User: The target is a GyrI-like domain-containing protein from Nonomuraea.

Target sequence: MREPARRVAVVRERAAGPEDIGRATSAAVARVLAGGVAGGVAGGVAGEGPVRLVGLFPVDLGEVVEVSVALVLEEGWRAGAGVEAGVLPGGVFAFATHVGPYDQMSLTAHAVLAWCAERRHVVRGAVREVYVSDPAVTAPEELVTQLMVCVEEESW

Starting minibinder sequence: MSKLYRRAKEALEDLKKLRRLVEEGEADLSQALKLAKLMLFLIEVAVANIENSPYKDEFNEEPKEVFEEIKEFAEEMIELIERKMRQ

Predicted complex (target, then binder):
Amino acid sequence: MREPARRVAVVRERAAGPEDIGRATSAAVARVLAGGVAGGVAGGVAGEGPVRLVGLFPVDLGEVVEVSVALVLEEGWRAGAGVEAGVLPGGVFAFATHVGPYDQMSLTAHAVLAWCAERRHVVRGAVREVYVSDPAVTAPEELVTQLMVCVEEESW
Amino acid sequence: MSKLYRRAKEALEDLKKLRRLVEEGEADLSQALKLAKLMLFLIEVAVANIENSPYKDEFNEEPKEVFEEIKEFAEEMIELIERKMRQ
């Protein structure tokens, strides 16, 4: 799958370990929704148009895992004050679609990484969780999330 | 067999594939180590999330035993890779 580079507002959270990933991710989502876009998208974005959120989980693990949530800045949007502006790199991605509740989503990421290993792809950057479905209006069993890993960075 | 048990078995098979690549000399050891550590971490995340979810009833003895097997297998594989890297 080929994806373009995208402008984003990004929020980072530290996780104390595997059991803390869920809390850290939820906290980052709340913070980026509250202040990620100048002029505010907090709480009012759901149901007024698509907000594209991407969870980012490092592939190179340290003693402290830092997770990030990126909000895609649509044309004319700017990052909110006090929130980092950045760019998600484009490229070619290995991916799998996870349908269902979030609690088993890391097993889908595990499968994508195994596929990458079998194909001898070098894995860099972050595992991406693209939250396609809006959890506020989607039943847990119907939630759609894309798990993505970059296998080729765009050179041009 | 439950959906979770099936997923756990699939995850174990995925780790076995990576280990075979290492044992056959077909994997870059630095990359294999990074992936093994990340894959183990993801399993630990899954266990934690499921135990704290409305779906914890599916996390009974059968899938739990498979997840423990996965963790042990991954730890042994990491040690194997680290030994090969020291040679």

Advisor: Every structure and outcome discussed here is predicted by computation, not measured.

User: The first step makes Q31L, F41Y, S53N and E58K in the binder. What happens?

Advisor: In the binder's second helix, Gln31 touches the target's Val122, and Phe41 lies against Gly17, Pro18, Ile21, Leu61 and Val65. In a binder loop, Ser53 meets Asp103 and Glu58 grazes Gln104. The variant scores far below the starting design, which remains the current lead. No reliable pose emerges, so no single substitution can be blamed.

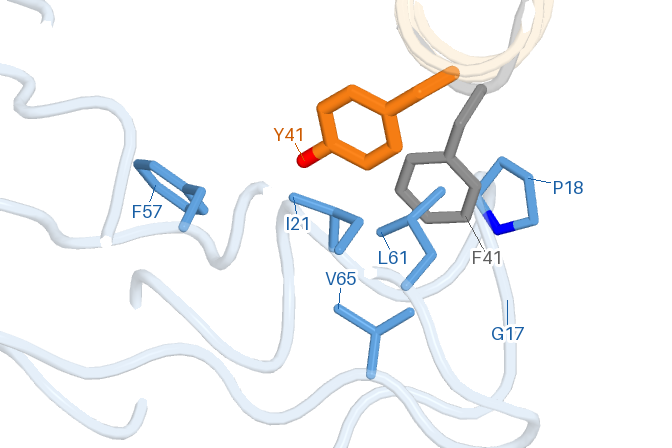
F41Y, overlaid on the starting pose near Pro18, Ile21, Leu61 and Val65, with the old side chain gray, the new one orange and target residues blue. These views use one predicted model apiece and draw its polar contacts as dashes; a bond that most other predictions lack is treated as absent in the text.

User: What about L42P? Leu42, in the second helix, contacts the target's Ser106 and Ala109, and its backbone hydrogen-bonds to Ser106.

Advisor: By the model, this design is far less likely to bind. Pro42 touches Ser106 and His110 but lacks that hydrogen bond, and the binder's Arg7 loses its bonds to Gln104. Proline has no backbone NH and probably distorts this central helix.

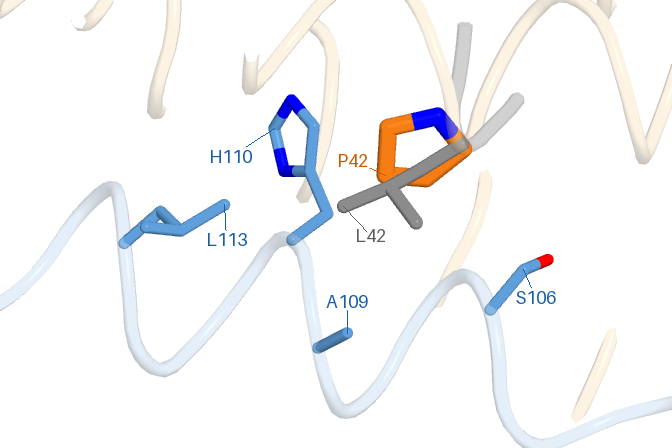
L42P beside the target's Ser106, Ala109, His110 and Leu113.

User: Next come L21F, K34N, L35F and V45I. What do those positions touch, and how does the variant fare?

Advisor: Leu21, in the first helix, brushes the target's Ala117 and Glu118. In the second, Lys34 touches Val59, forms a salt bridge with Asp60 and hydrogen-bonds to Val123's backbone. Leu35 meets Ala117 and Val123, while Val45 meets Pro18, Ile21 and Ser106.

The variant falls far below the current lead. Phe21 reaches Arg120 and Ile45 keeps valine's partners. Asn34 hydrogen-bonds to Val59 and Asp60, but both it and Phe35 lose Val123, which may contribute to the drop.

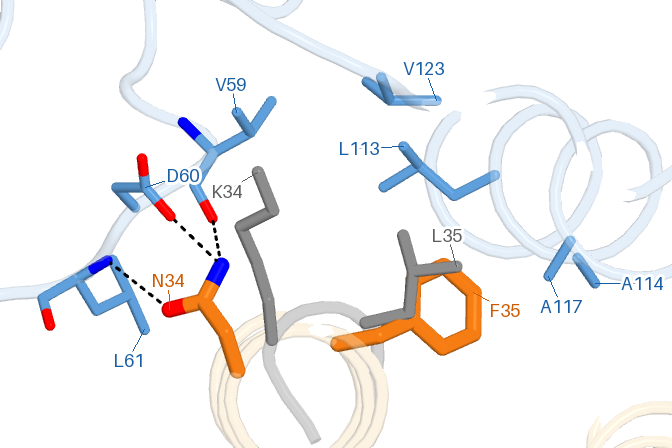
K34N and L35F near the target's Val59, Asp60, Leu113, Ala117 and Val123.

User: And L18I? The binder's Leu18, in the first helix, only skims the target's Ala117.

Advisor: It scores level with the current lead and is not kept. Ile18 sits more firmly against Ala117, but exchanging similar hydrophobic side chains here seems to matter little.

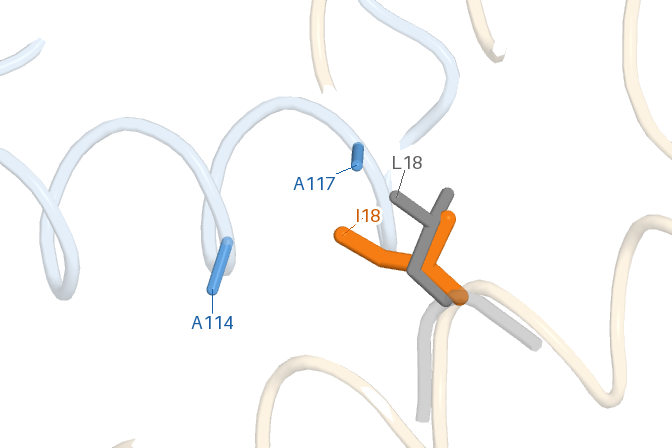
L18I next to the target's Ala114 and Ala117.

User: Take L21F, F41M, I43V and I50L together. Leu21 and Phe41 sit as before, and along the second helix Ile43 touches the target's His110 while Ile50 touches Asp103 and Gln104.

Advisor: The predicted outcome is about the same, so the current lead stays. Phe21 rests on Glu118, Met41 retains only Ile21 and Leu61, Val43 hardly reaches His110, and Leu50 keeps Gln104. The binder's Leu35 and Leu42 gain contacts with Leu113 and His110, perhaps offsetting those losses.

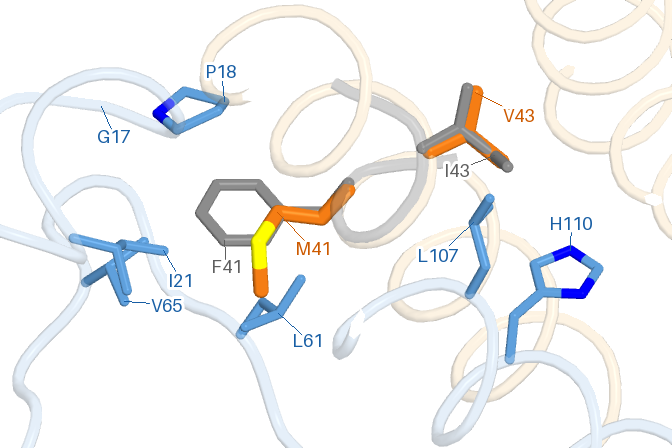
F41M and I43V with the target's Pro18, Ile21, Leu61, Leu107 and His110.

User: Does K3R matter? Lys3, early in the first helix, has no consistent contact with the target.

Advisor: The design scores alongside the current lead and is set aside. Arg3 finds no steady partner either, and it preserves the positive charge.

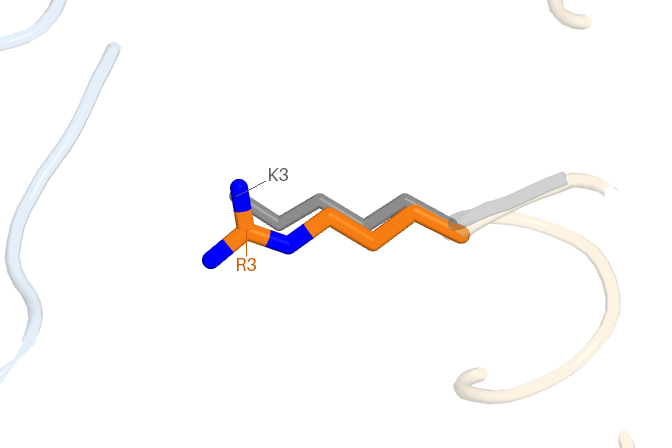
K3R, with no target residue near enough to be drawn.

User: How about L4A, A11G, L21H and Y55W? In the first helix, Leu4 touches the target's Gln104, Ala11 grazes His110, and Leu21 grazes Ala117 and Glu118. Tyr55, in a loop, rests on Pro101.

Advisor: This combination is less likely to bind, by the model. His21 hydrogen-bonds to Arg120 and Trp55 shifts to Asp103 and Pro140, but Ala4 and Gly11 make only faint contact, and the binder's Arg7 loses its bonds to Gln104. Smaller side chains and a flexible glycine may loosen the first helix, though neither is tested alone.

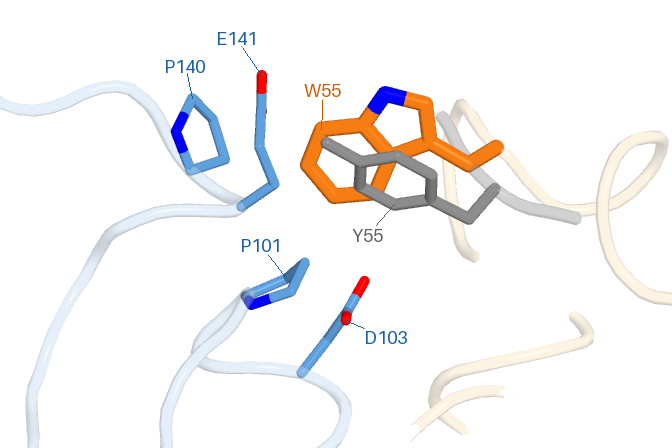
Y55W among the target's Pro101, Asp103, Pro140 and Glu141.

User: What does K17R do? Lys17, in the first helix, is only just in contact with the target's Glu118.

Advisor: It scores about even with the current lead and is not adopted. Arg17 forms a salt bridge with Glu118, but the binder's Asp14 also ends up near that glutamate, so repulsion may cancel the benefit.

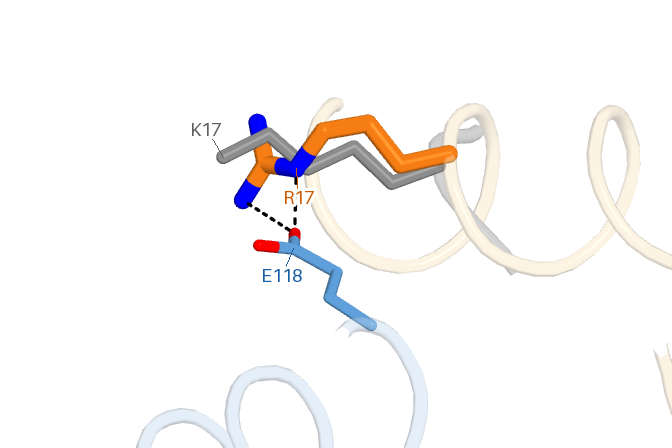
K17R and the target's Glu118.

User: And E58Q, in the loop where Glu58 lightly touches the target's Gln104?

Advisor: The prediction is essentially unchanged, as is the current lead. Gln58 has no lasting target contact, suggesting that the charge here contributes little in this design.

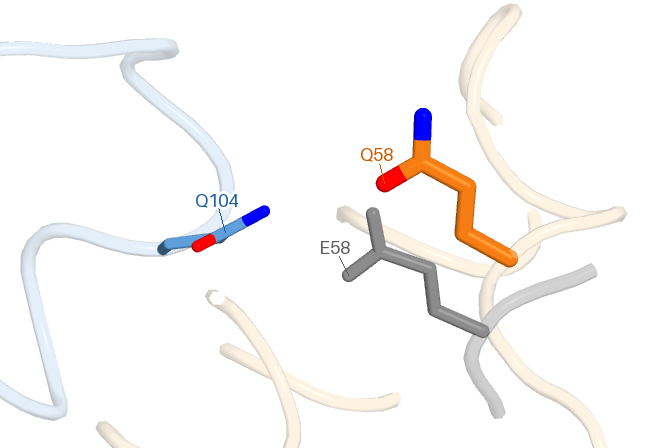
E58Q shown with the target's Gln104.

User: Now consider A11L, L15I, E26D and Q31M. Ala11 and Leu15, in the first helix, both skim the target's His110. The backbone of loop residue Glu26 hydrogen-bonds to Arg120, and Gln31 touches Val122.

Advisor: The result is far below the current lead. Ile15 loses contact, yet Leu11 packs against Leu107, His110 and Ala111, Asp26 adds a salt bridge to Arg120, and Met31 reaches Val123. Meanwhile the binder's Arg7 and Lys34 lose their hydrogen bonds to the target's backbone. Added bulk may be shifting the helices.

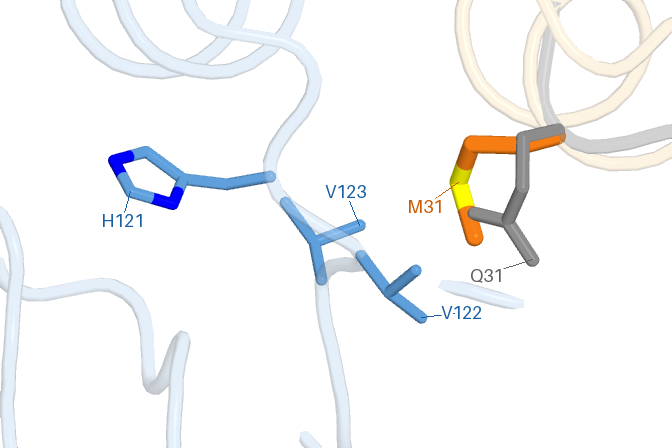
Q31M beside the target's His121, Val122 and Val123.

User: What follows from K34R, I43F, A46R and F67I? Lys34 engages the target's Val59, Asp60 and Val123, and Ile43 touches His110. Ala46 hydrogen-bonds through its backbone to Ser106 and, like Phe67 in the third helix, contacts Leu107.

Advisor: The model makes this variant much less likely to bind. Arg34 preserves lysine's polar bonds but not its packing, Phe43 gains Leu107, and Ile67 loses contact. Arg46 meets Gln104 and Leu107 without the Ser106 bond. A long, charged side chain may fit poorly in alanine's place, although the step cannot isolate that.

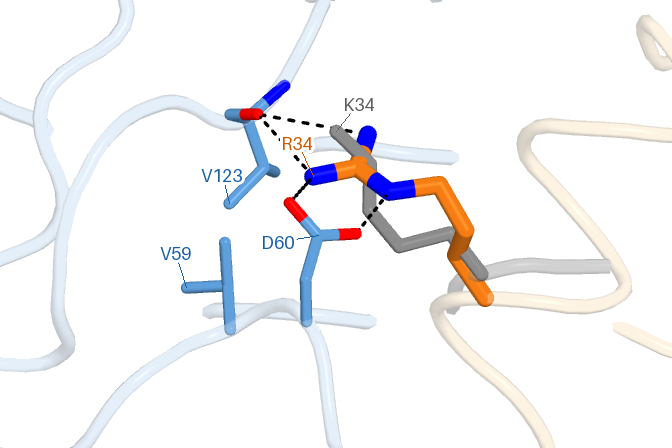
K34R with the target's Val59, Asp60 and Val123.

User: What about R7D alone? Arg7, in the first helix, hydrogen-bonds to the target's Gln104 and Thr108 and lies against Leu107.

Advisor: It scores below the current lead. Asp7 only brushes Gln104 and Leu107, and the binder's Val45 and Ala46 lose their hold on Ser106. Aspartate is short and cannot donate hydrogen bonds as arginine does, which probably costs the helix an anchor.

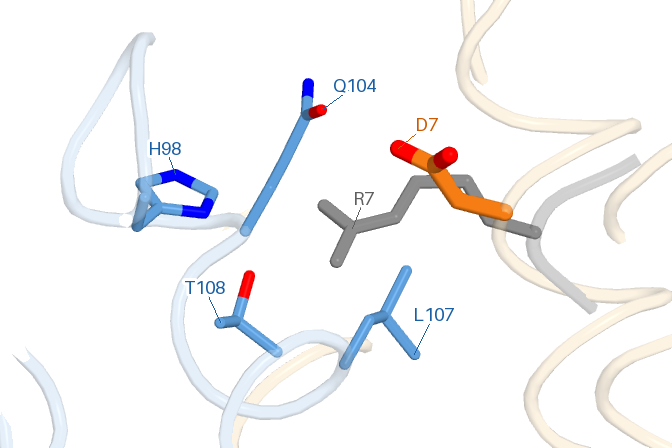
R7D near the target's His98, Gln104, Leu107 and Thr108.

User: Another step combines L21M, F41Y, E51K and K71V. Leu21 grazes the target's Ala117 and Glu118, and Phe41 covers the patch around Ile21 and Leu61. Glu51 and Lys71, in the second and third helices, have no steady target contacts.

Advisor: This design scores above the current lead and replaces it, carrying all four substitutions forward. Met21 packs against Ala117 and Glu118. Tyr41 keeps most of the patch, trading Gly17 for Phe57, which the binder's Leu38 and Leu42 now touch too. Lys51 and Val71 stay off the interface. Better packing is a plausible reason, but the credit cannot be divided, and F41Y also appears in the low-scoring first step.

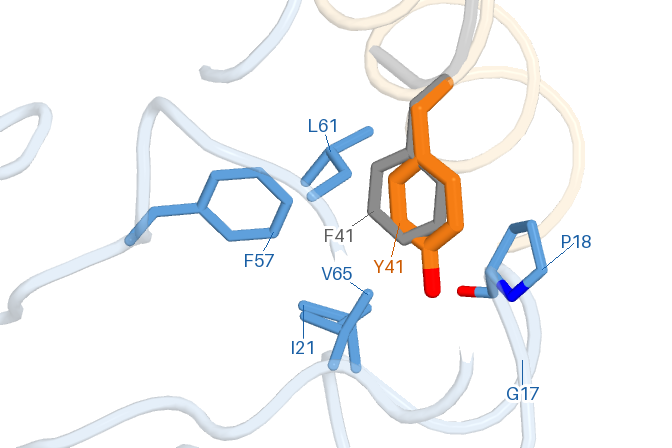
F41Y amid the target's Pro18, Ile21, Phe57, Leu61 and Val65.

User: From that design, what does D14H do? Asp14, in the first helix, touches the target's Ala114.

Advisor: By the model, binding becomes less likely. His14 adds contacts with His110 and Ala111, but the binder's Arg7 loses its bond to Thr108, Leu42 leaves Ala109, and Val45 leaves Ser106. The larger ring may nudge the binder out of position.

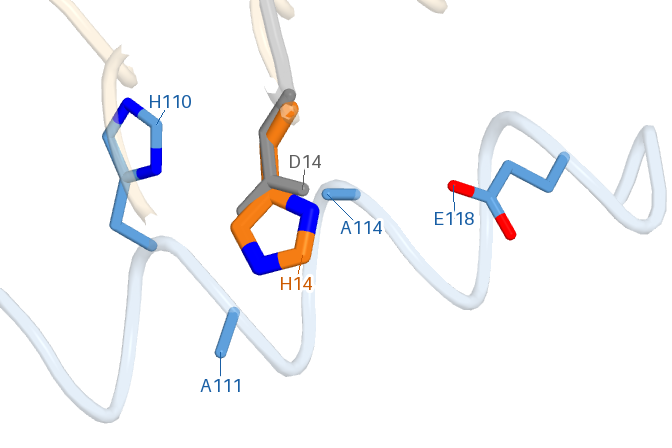
D14H beside the target's His110, Ala111, Ala114 and Glu118.

User: How do K34L, L35V, Y41V and V45Y fare, all in the second helix? Lys34 bonds to the target's Asp60 and Val123, and Leu35 touches Leu113, Ala117 and Val123. Tyr41 fills its hydrophobic patch, while Val45 meets Pro18, Ile21 and Ser106.

Advisor: Together they score far below the current lead. Leu34 cannot make lysine's polar bonds, Val35 touches just Leu113 and Ala114, Val41 retains only Leu61, and Tyr45 loses Ser106. The drop probably reflects weakened contacts all along this helix.

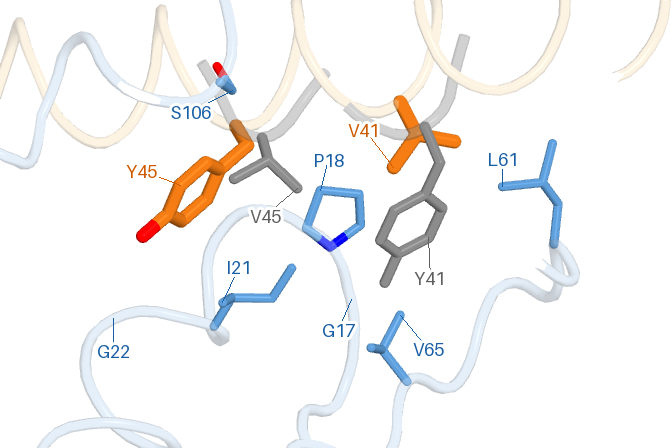
Y41V and V45Y near the target's Pro18, Ile21, Leu61, Val65 and Ser106.

User: And E44A? Glu44, in the second helix, rests on the target's Pro18.

Advisor: That variant scores below the current lead. Ala44 still touches Pro18, so the contacts do not explain the decline.

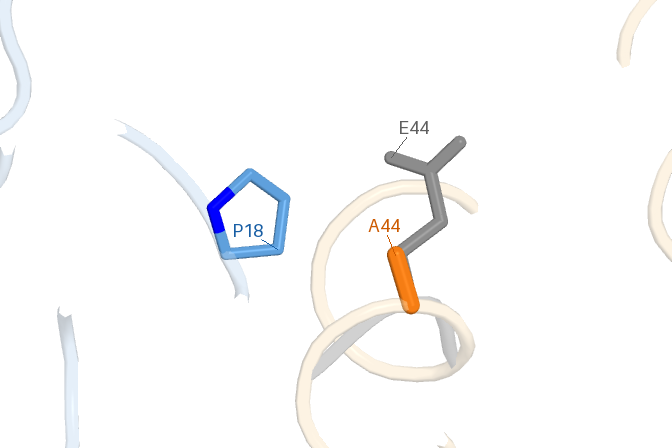
E44A against the target's Pro18.

User: What about L38A? Leu38, in the same helix, packs against the target's Phe57, Val59, Leu61 and Leu113.

Advisor: The design is more likely to bind, by the model, and becomes the current lead. Ala38 touches only Val59. The binder's contacts with Phe57 disappear, as does Lys34's salt bridge, while Lys17 pairs with Glu118, Met21 reaches Arg120 and Leu42 gains His110. A smaller side chain may let the helices settle more favorably, though the contacts alone do not establish why.

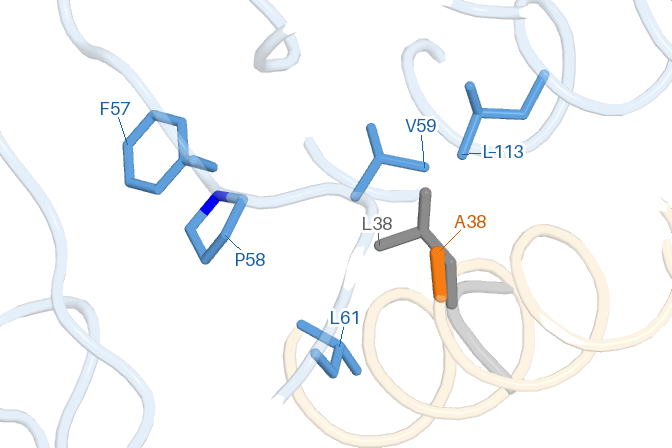
L38A with the target's Phe57, Pro58, Val59, Leu61 and Leu113.

User: Which design is best overall, and what does this target want from a binder?

Advisor: The best carries L21M, L38A, F41Y, E51K and K71V. It scores far above the start and has a confidently predicted interface.

Its sequence is: MSKLYRRAKEALEDLKKLRRMVEEGEADLSQALKLAKAMLYLIEVAVANIKNSPYKDEFNEEPKEVFEEIVEFAEEMIELIERKMRQ

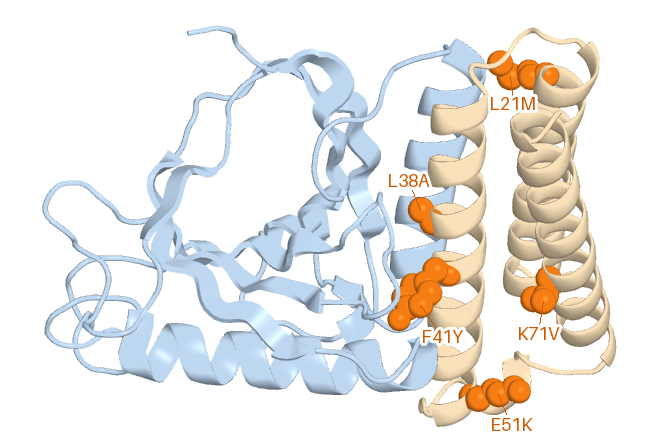
The final complex, with the target pale blue, the binder pale orange and side chains that differ from the start as orange spheres.

The predictions favor an unbroken, largely hydrophobic second helix. The binder's Leu35, Met39, Leu42 and Ile43 line the target helix from Ser106 to Ala117, while Tyr41 and Val45 cover Pro18 and Ile21. Position 41 appears to suit a large hydrophobic or aromatic side chain, whereas alanine is preferred to leucine at 38. Small Ala46 and Leu42 both offer backbone hydrogen bonds to Ser106.

Around this core, the predictions favor a long hydrogen-bond donor, Arg7, facing the target's Gln104 and Thr108, along with Asp14 over histidine and Glu44 over alanine. Lys34, bonded to Val123's backbone, and Met21, lying on Ala117 and Glu118, also belong to the best design, though neither is tested alone. Conservative substitutions at binder positions 3, 17, 18 and 58 make little difference.

The predictions argue against proline at 42, aspartate at 7, and enlarging side chains merely to add contacts, since several variants that gain contacts lose existing hydrogen bonds and score lower.